# Mutating a minibinder on the sheet of a crotonase

The binder covers a patch of β-sheet and adjoining loops on a crotonase from Hyphomicrobiales, a surface that mixes exposed hydrophobic side chains with polar and charged ones. The structures and all effects on binding described here are computed predictions, presumably reasonable guesses, and none has been measured.

Target sequence: MTAVLQPRDASPAEPVAQIAFEDLVIGQTAEIRHEVSEDGVKTFAALTGDTNPIHLSEAYAANTRFGGRIAHGLYTASLISAVLGTRLPGPGAVYLSQTIKFRAPVRIGDEVVAQVEITALDPGRQRATFFCTCSVGDKVVLDGEAQVMVPSRDEIDAELA

Starting binder, 80 residues: DNTQTLSVELPDGRRLYLRLTPWYDEEKGEAIITVRAYYLDEDGDKDYRYVKTLRFPSFNPSDEEIEARVEEFIEKIAKQ

Backbone model:
């Protein structure tokens, strides 16, 4: 005789909440951590075609002012896109512009923290301005500013309906 | 906007500015203060050099706790 099963919650699935423009707060931050690996640098070079030996050849790079291989500056900068697209504002956001200043080299084995902070909100254009940094330990290796368009709650709700 | 800016003169005579941005990680029950340190260049633009994320095990750390952690960070910077 099979016992009568109690109903289970269908799942702990709550809807994945997209962050609406109206939920954003100036000063809000988010970050990701990323270890720069040799395979990561090689993959970025293959994908983009940036095969500069300063990134790929230790023998070549050892004879430069850097004394060893460095990651592509834009590989490091691409981590800002990951934060914006997956954490804050997250899915649904449209990445409009990015300024970048490179402050220091990043090396294979470094752990990069990419962090964004909301510094301005424009409701009329549904745009958020982010101050962006990448750091290794306590040192800033890159900073810049991003502009992102973020859907309204009504737009999110209409899409899900 | 709860961002605060403070500054200190380092032993080498440079003025270090610190921008403190508070936030909360509600899932972990932690207060977060991101401390971004910069110098001003000749044009008055911010030259960001250091960043530290301070995490506290409650939503309401005391001012003394915050000041102590920020002072420790400043001292680390001053030794570099």
């Amino acid at each position: 005789m099979t016992a009568v099963l109690q109903p289970r919650d269908a799942s702990p699935a709550e809807p994945v909440a997209q962050i609406a423009f109206e939920d954003l707060v100036i000063g809000q931050t988010a970050e990701i951590r990323h270890e720069v690996s040799e395979d990561g640098v090689k993959t970025f070079a293959a994908l983009t075609g940036d095969t500069n030996p300063i990134h790929l050849s230790e023998a070549y790079a050892a004879n430069t002012r850097f004394g060893g291989r460095i990651a592509h500056g834009l590989y490091t900068a691409s981590l800002i896109s990951a934060v914006l697209g997956t954490r804050l504002p997250g899915p649904g956001a449209v990445y409009l512009s990015q300024t970048i200043k490179f402050r220091a080299p990043v090396r294979i084995g470094d752990e990069v923290v990419a962090q964004v902070e909301i510094t301005a909100l424009d409701p009329g254009r549904q745009r958020a301005t982010f101050f962006c940094t990448c750091s290794v330990g306590d040192k800033v290796v890159l900073d810049g500013e991003a502009q992102v368009m973020v859907p309204s709650r009504d737009e999110i709700d209409a899409e899900l309906a | 906007d709860n961002t605060q800016t403070l500054s200190v003169e380092l032993p080498d005579g440079r003025r270090l500015y610190l921008r403190l941005t508070p936030w909360y990680d509600e899932e972990k029950g932690e207060a977060i203060i991101t401390v971004r340190a910069y110098y001003l260049d000749e044009d008055g633009d911010k030259d960001y050099r250091y960043v530290k994320t301070l995490r506290f095990p409650s939503f309401n750390p005391s001012d003394e706790e915050i000041e102590a952690r920020v002072e420790e960070f400043i001292e680390k910077i001053a030794k570099q």

Binder strands 2 and 3 lie against the target around G27, Q115 and E117, while strand 4 forms backbone hydrogen bonds with target D138 and V140. Each round mutates the parent sequence, meaning the best design so far. Mutations are always in the binder, and target residues are identified as such.

## The strand 4 pairing

Round 1 makes V51I. V51 packs against target V140, and its backbone hydrogen-bonds to that of target D138. Predicted affinity after V51I is improved, and the variant becomes the parent sequence. The binder shifts, and I51 keeps those contacts while also reaching target T133. Isoleucine retains the β-branching that suits a strand, and its extra carbon probably fills space that valine leaves open.

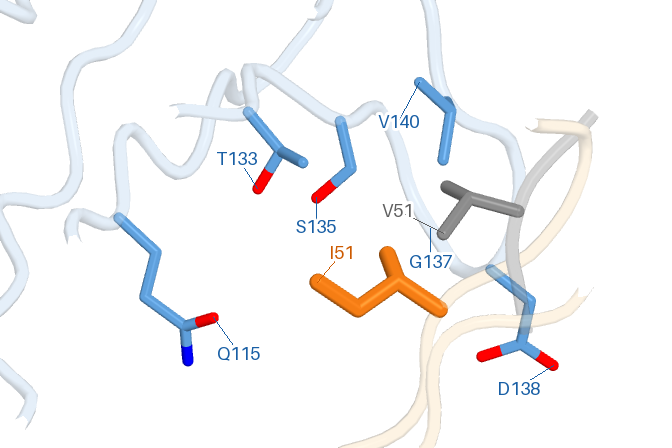
V51I beside target T133, D138 and V140, with the old side chain in gray, the new one in orange and target residues in blue. These views use one predicted model apiece and draw its polar contacts as dashes; the description keeps to bonds found in a majority of the models.

## Strands 2 and 3 over the target sheet

Round 2 combines R19M+Y24H+S62P. On strand 2, R19 forms a salt bridge with target E117 and Y24 rests on target R8, while loop residue S62 has no stable contact. Relative to the parent sequence, the combination weakens the predicted association and is dropped. No reliable binding arrangement emerges. Methionine cannot form the salt bridge, which may matter, but the smaller ring at 24 or the proline could also contribute.

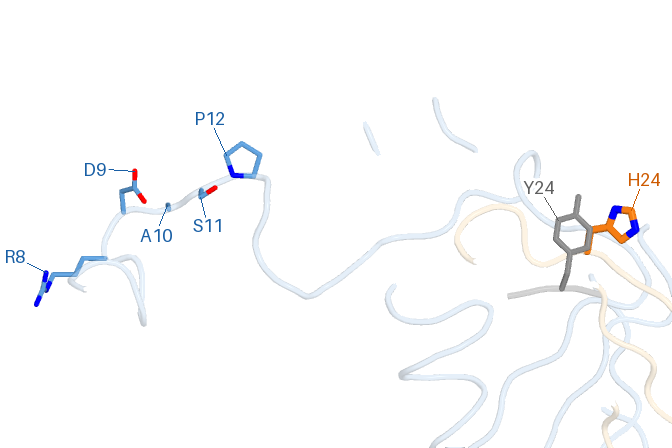
Y24H near target R8, D9 and A10.

Round 3 tests E26Y+T34S. E26 lies in a loop without a lasting contact, and T34, on strand 3, only grazes target T29 and Q115. With these mutations, predicted binding weakens sharply, and the parent sequence stays. The model cannot place the variant with confidence, and such sparse original contacts do not explain the loss.

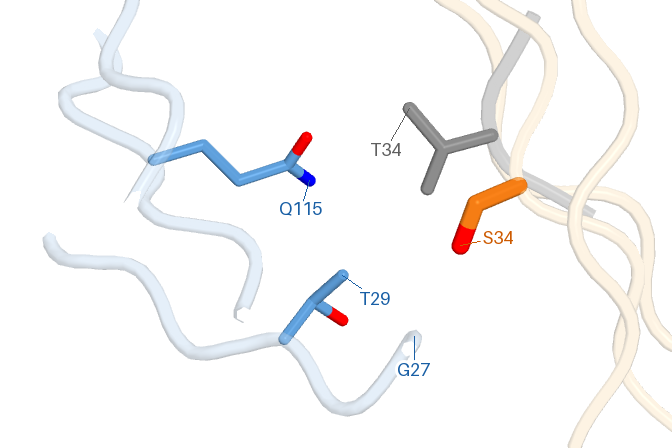
T34S near target G27, T29 and Q115.

Round 4 makes R19E+L20V, replacing the arginine paired with target E117 and a neighbor that makes no contact. Modelled affinity is reduced, and neither mutation is kept. Neither new residue engages the target, the binder shifts, and R36 loses its hydrogen bond to target Q115 and its packing on target E117. Charge repulsion is plausible, but the simpler inference, which also fits R19M, is that the salt bridge helps seat the binder. Neither substitution is tested alone.

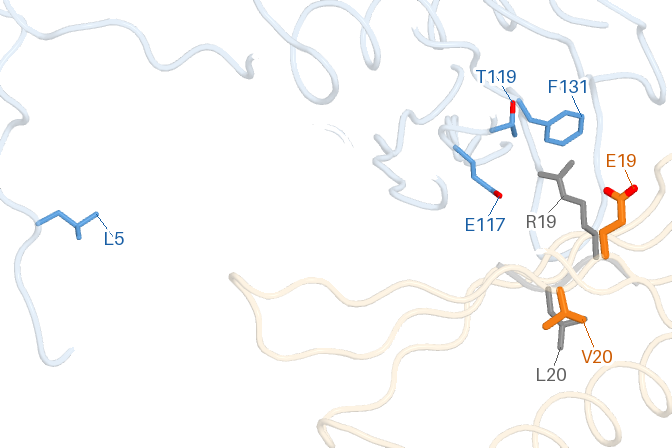
R19E+L20V near target L5, E117, T119 and F131.

Round 5 combines T5I+P22F+R36Y. T5, on strand 1, is free of the target, and P22 packs on target L5. R36, on strand 3, hydrogen-bonds to target Q115, packs against target E117 and F131, and forms a salt bridge with that glutamate. The combination greatly strengthens the predicted association and becomes the parent sequence.

In the shifted complex, Y36 hydrogen-bonds to target Q115 and E117 and packs on target E117, F131 and T133. I5 makes no contact, F22 just brushes target G27, and K52 loses its salt bridge to target D138. A ring tipped with a hydroxyl appears well suited to this mixed surface, although removing a proline from strand 2 could also help, and the gain cannot be assigned to one mutation.

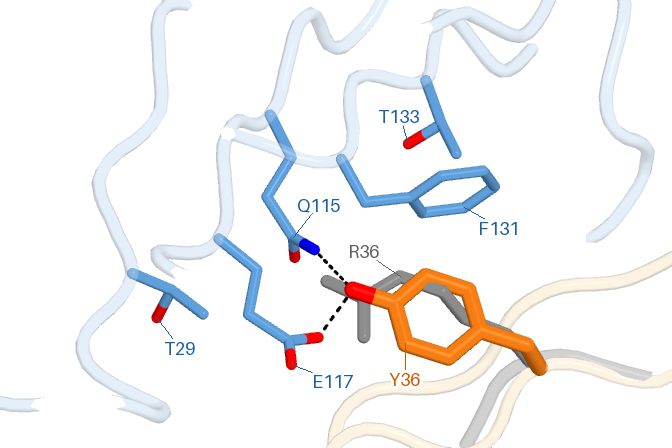
R36Y among target Q115, E117, F131 and T133.

Round 6 tests T21S+D25N on strand 2. T21 packs on target G27 and E117 and hydrogen-bonds to the latter, whereas D25 has no steady partner. With this pair, predicted binding improves, and both are carried forward. S21 keeps the hydrogen bond without the packing, and N25 remains unengaged. The hydroxyl may be all that position 21 needs, or removing a negative charge may help near an acidic target surface.

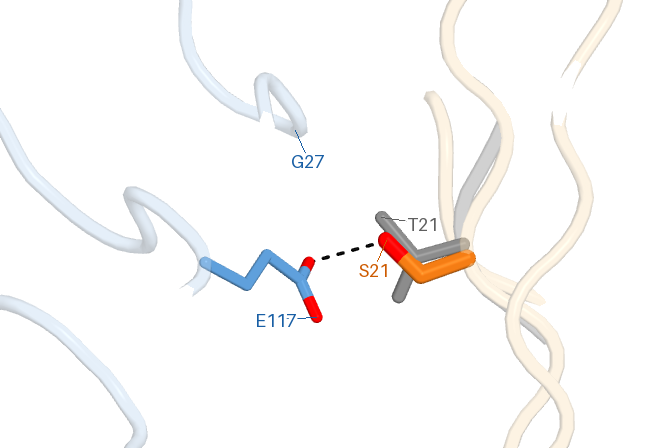
T21S beside target G27 and E117.

## Loops and strands outside the contact area

Round 7 makes K28E at a loop position with no stable target contact. Predicted affinity is essentially unchanged, so the parent sequence stays. E28 also finds no partner, probably because it is too distant for the charge reversal to matter.

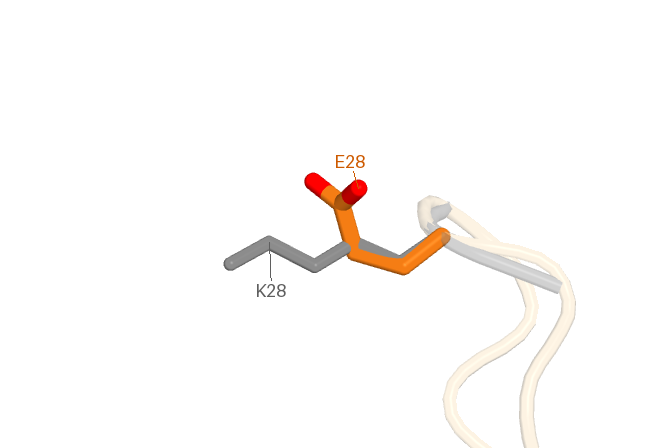
K28E, with no target residue close enough to show.

Round 8 makes V8T on strand 1, where the valine does not engage the target. The mutation barely alters the computed association and is not kept. Threonine makes no contact either, and its similar shape likely preserves the strand.

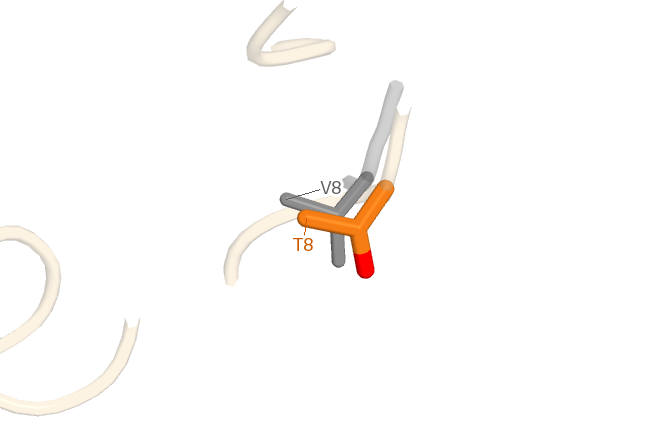
V8T, with no target residue in range.

Round 9 tests S58T at a loop position lacking a target partner. With S58T, modelled binding holds steady, and the serine stays. The added methyl group has no target surface to pack against.

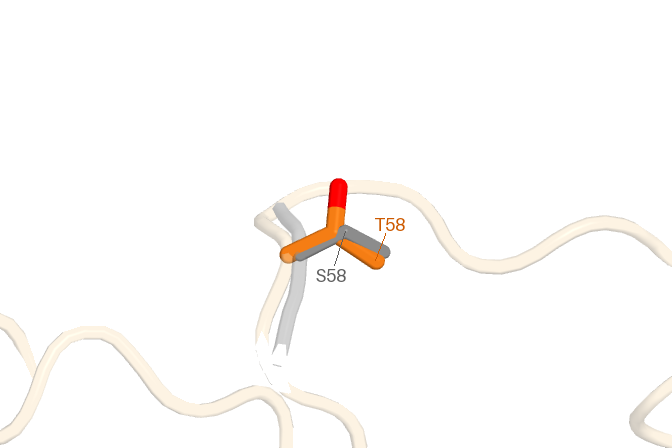
S58T, with no target residue nearby.

Round 10 combines R15I+K28E+D45E, on strand 2, a loop and strand 4, none in steady contact with the target. Predicted affinity is about the same, and the set is left behind. The replacements also make no contacts, suggesting that a more negative charge is tolerated away from the interface.

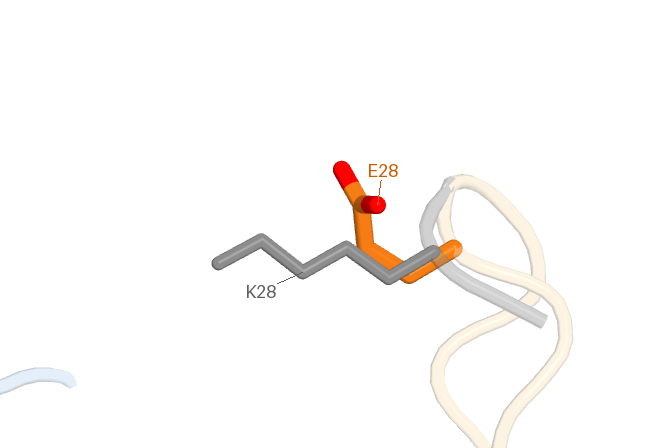
K28E, with no target residue near enough to draw.

## Aromatic contacts and the rim

Round 11 combines W23Q+Y48F+F73K. W23, on strand 2, lies across target G27, Q28 and T29. Y48, on strand 4, packs on target F131 and D143, and F73, in the helix, on target D138. Relative to the parent sequence, the predicted association is much weaker, and the variant is discarded.

Q23 offers only a hydrogen bond to target T29, and K73 loses contact, whereas F48 keeps its packing and adds target V140. Elsewhere, Y36 loses hold of target E117 and Y50 of target K139. New packing of R19 on target F131, and of I51 and K52 on target D138, does not appear to compensate. Losing the rings at 23 and 73 is a likely cause, though no mutation is isolated.

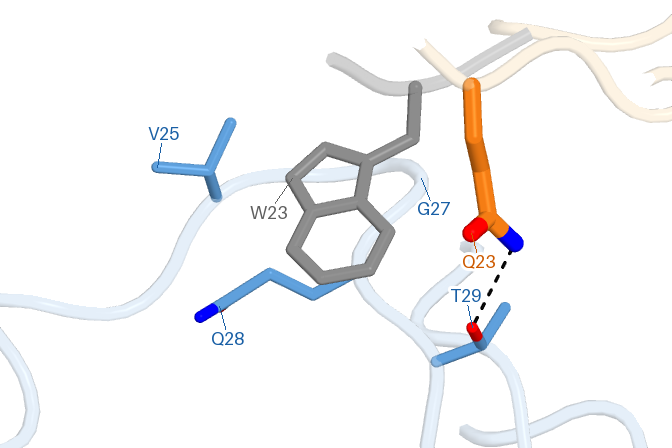
W23Q over target V25, G27, Q28 and T29.

Round 12 tests R15I+I32V. R15 has no partner, and I32, on strand 3, lightly touches target T29. With this pair, predicted binding holds steady, and the parent sequence is retained. I15 makes no contact and V32 keeps the light touch, so little seems to depend on either. T53 gains a hydrogen bond to target Q115 without evident benefit.

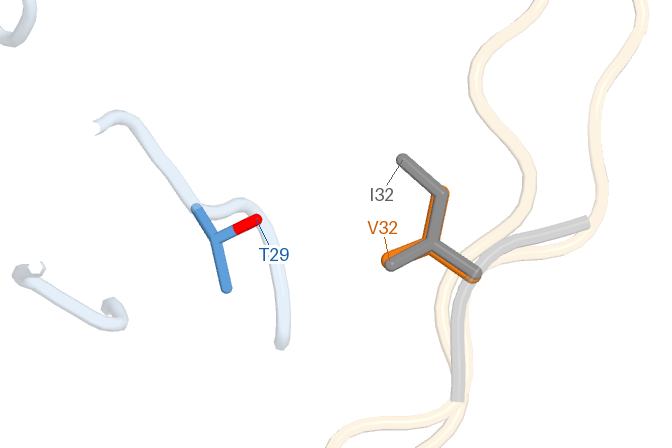
I32V beside target T29.

Round 13 makes Y50F on strand 4, where the tyrosine packs against target K139. Computed affinity is effectively unchanged, and Y50 stays. F50 packs on the same lysine, suggesting that the hydroxyl is dispensable.

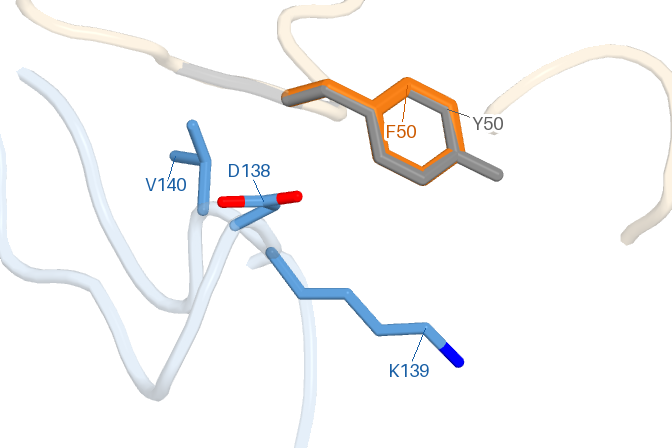
Y50F beside target D138, K139 and V140.

Round 14 combines N2V+Y50V. N2, in the N-terminal loop, skims target I26, G27 and E117, while Y50 rests on target K139. The pair weakens the predicted association and is dropped. V2 packs on target I26 and R19 gains packing on target F131, but V50 leaves the lysine for target D138, and R49 loses its hydrogen bond to the backbone of target R103. Since phenylalanine is tolerated at 50, a ring along the lysine's aliphatic chain may be what counts, although N2V could share responsibility.

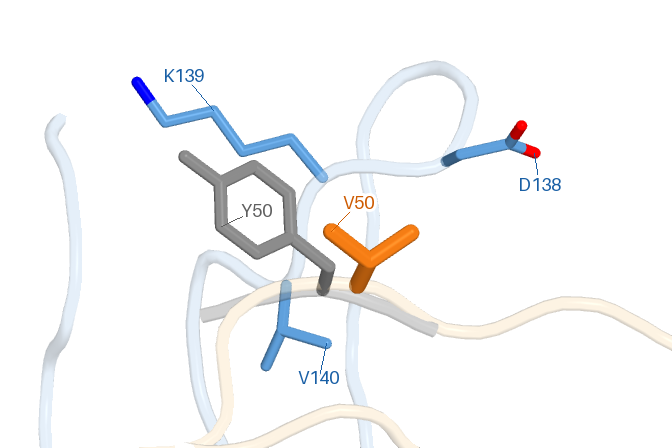
Y50V beside target D138, K139 and V140.

Round 15 tests A31L+F59L, on strand 3 and in a loop, both without steady target contacts. With these mutations, binding is expected to stay about level, and neither is adopted. Both leucines remain clear of the target, and W23 loses its packing on target T29 at no apparent cost.

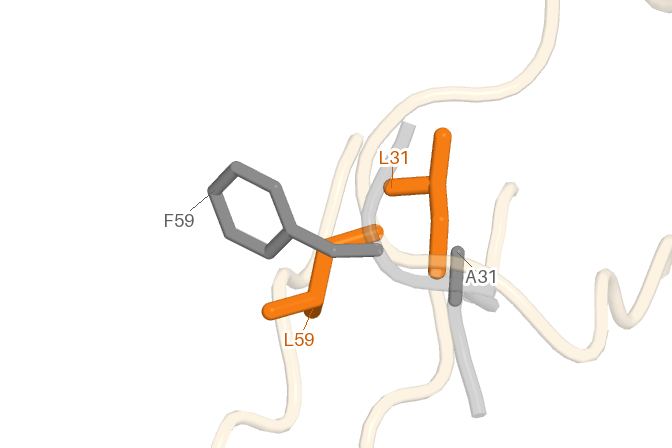
A31L+F59L, with no target residue close enough to show.

Round 16 pairs K28E+I32V, changing the unengaged loop lysine and the isoleucine that grazes target T29. Predicted affinity is again about the same, so the parent sequence stands. E28 has no partner and V32 still grazes the threonine, in line with their earlier behavior.

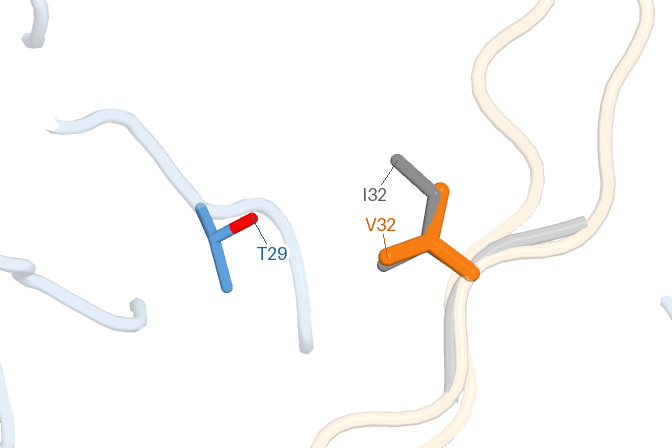
I32V near target T29, with the parent binder superposed on the variant's pose.

Round 17 combines N2L+W23L+K46W. N2 skims target I26, G27 and E117, W23 covers target G27 through T29, and K46, on strand 4, contacts target R103 through a backbone hydrogen bond. The combination greatly weakens the predicted association and is dropped. No dependable complex emerges, so new contacts cannot be read. Both variants lacking W23 fare much worse, which suggests that its broad ring matters, but each carries other mutations.

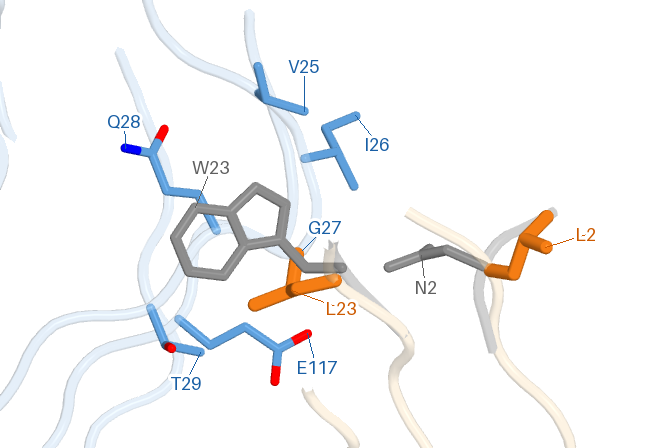
W23L and N2L near target V25 through T29 and E117, with the variant superposed on the parent's pose.

## The interface as a whole

The best design is the round 6 sequence, carrying T5I+T21S+P22F+D25N+R36Y+V51I. It has a confidently modelled interface and is predicted to bind far better than the starting binder.

Best sequence: DNTQILSVELPDGRRLYLRLSFWYNEEKGEAIITVYAYYLDEDGDKDYRYIKTLRFPSFNPSDEEIEARVEEFIEKIAKQ

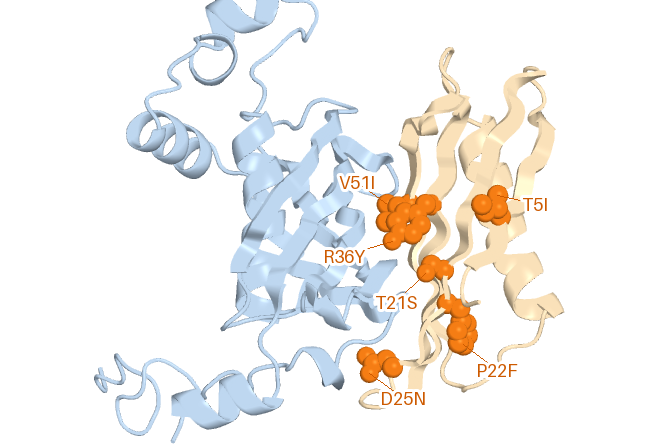
The whole complex, with the target in pale blue, the binder in pale orange and side chains that differ from the start as orange spheres.

The predictions favor a binder whose strand 4 pairs with the backbone of target V140 and D138 through positions 49 and 51, with isoleucine at 51 to reach target T133. Around target E117, they favor a positive charge at 19, a small hydroxyl at 21, and a tyrosine at 36 that also meets target Q115, F131 and T133. Aromatic rings flank this center: W23 over target G27 through T29, Y48 on target F131 and D143, tyrosine or phenylalanine at 50 on target K139, and F73 on target D138. Salt bridges from D47 to target R103 and from K76 to target D138 complete the modelled interface, though neither position is varied.

The predictions argue against removing or reversing the charge at 19 and against replacing the rings at 23, 50 and 73, with the caveat that these changes all come in combinations. Most mutations away from the interface gain nothing, and E26Y+T34S shows that positions with little contact are not always safe to change.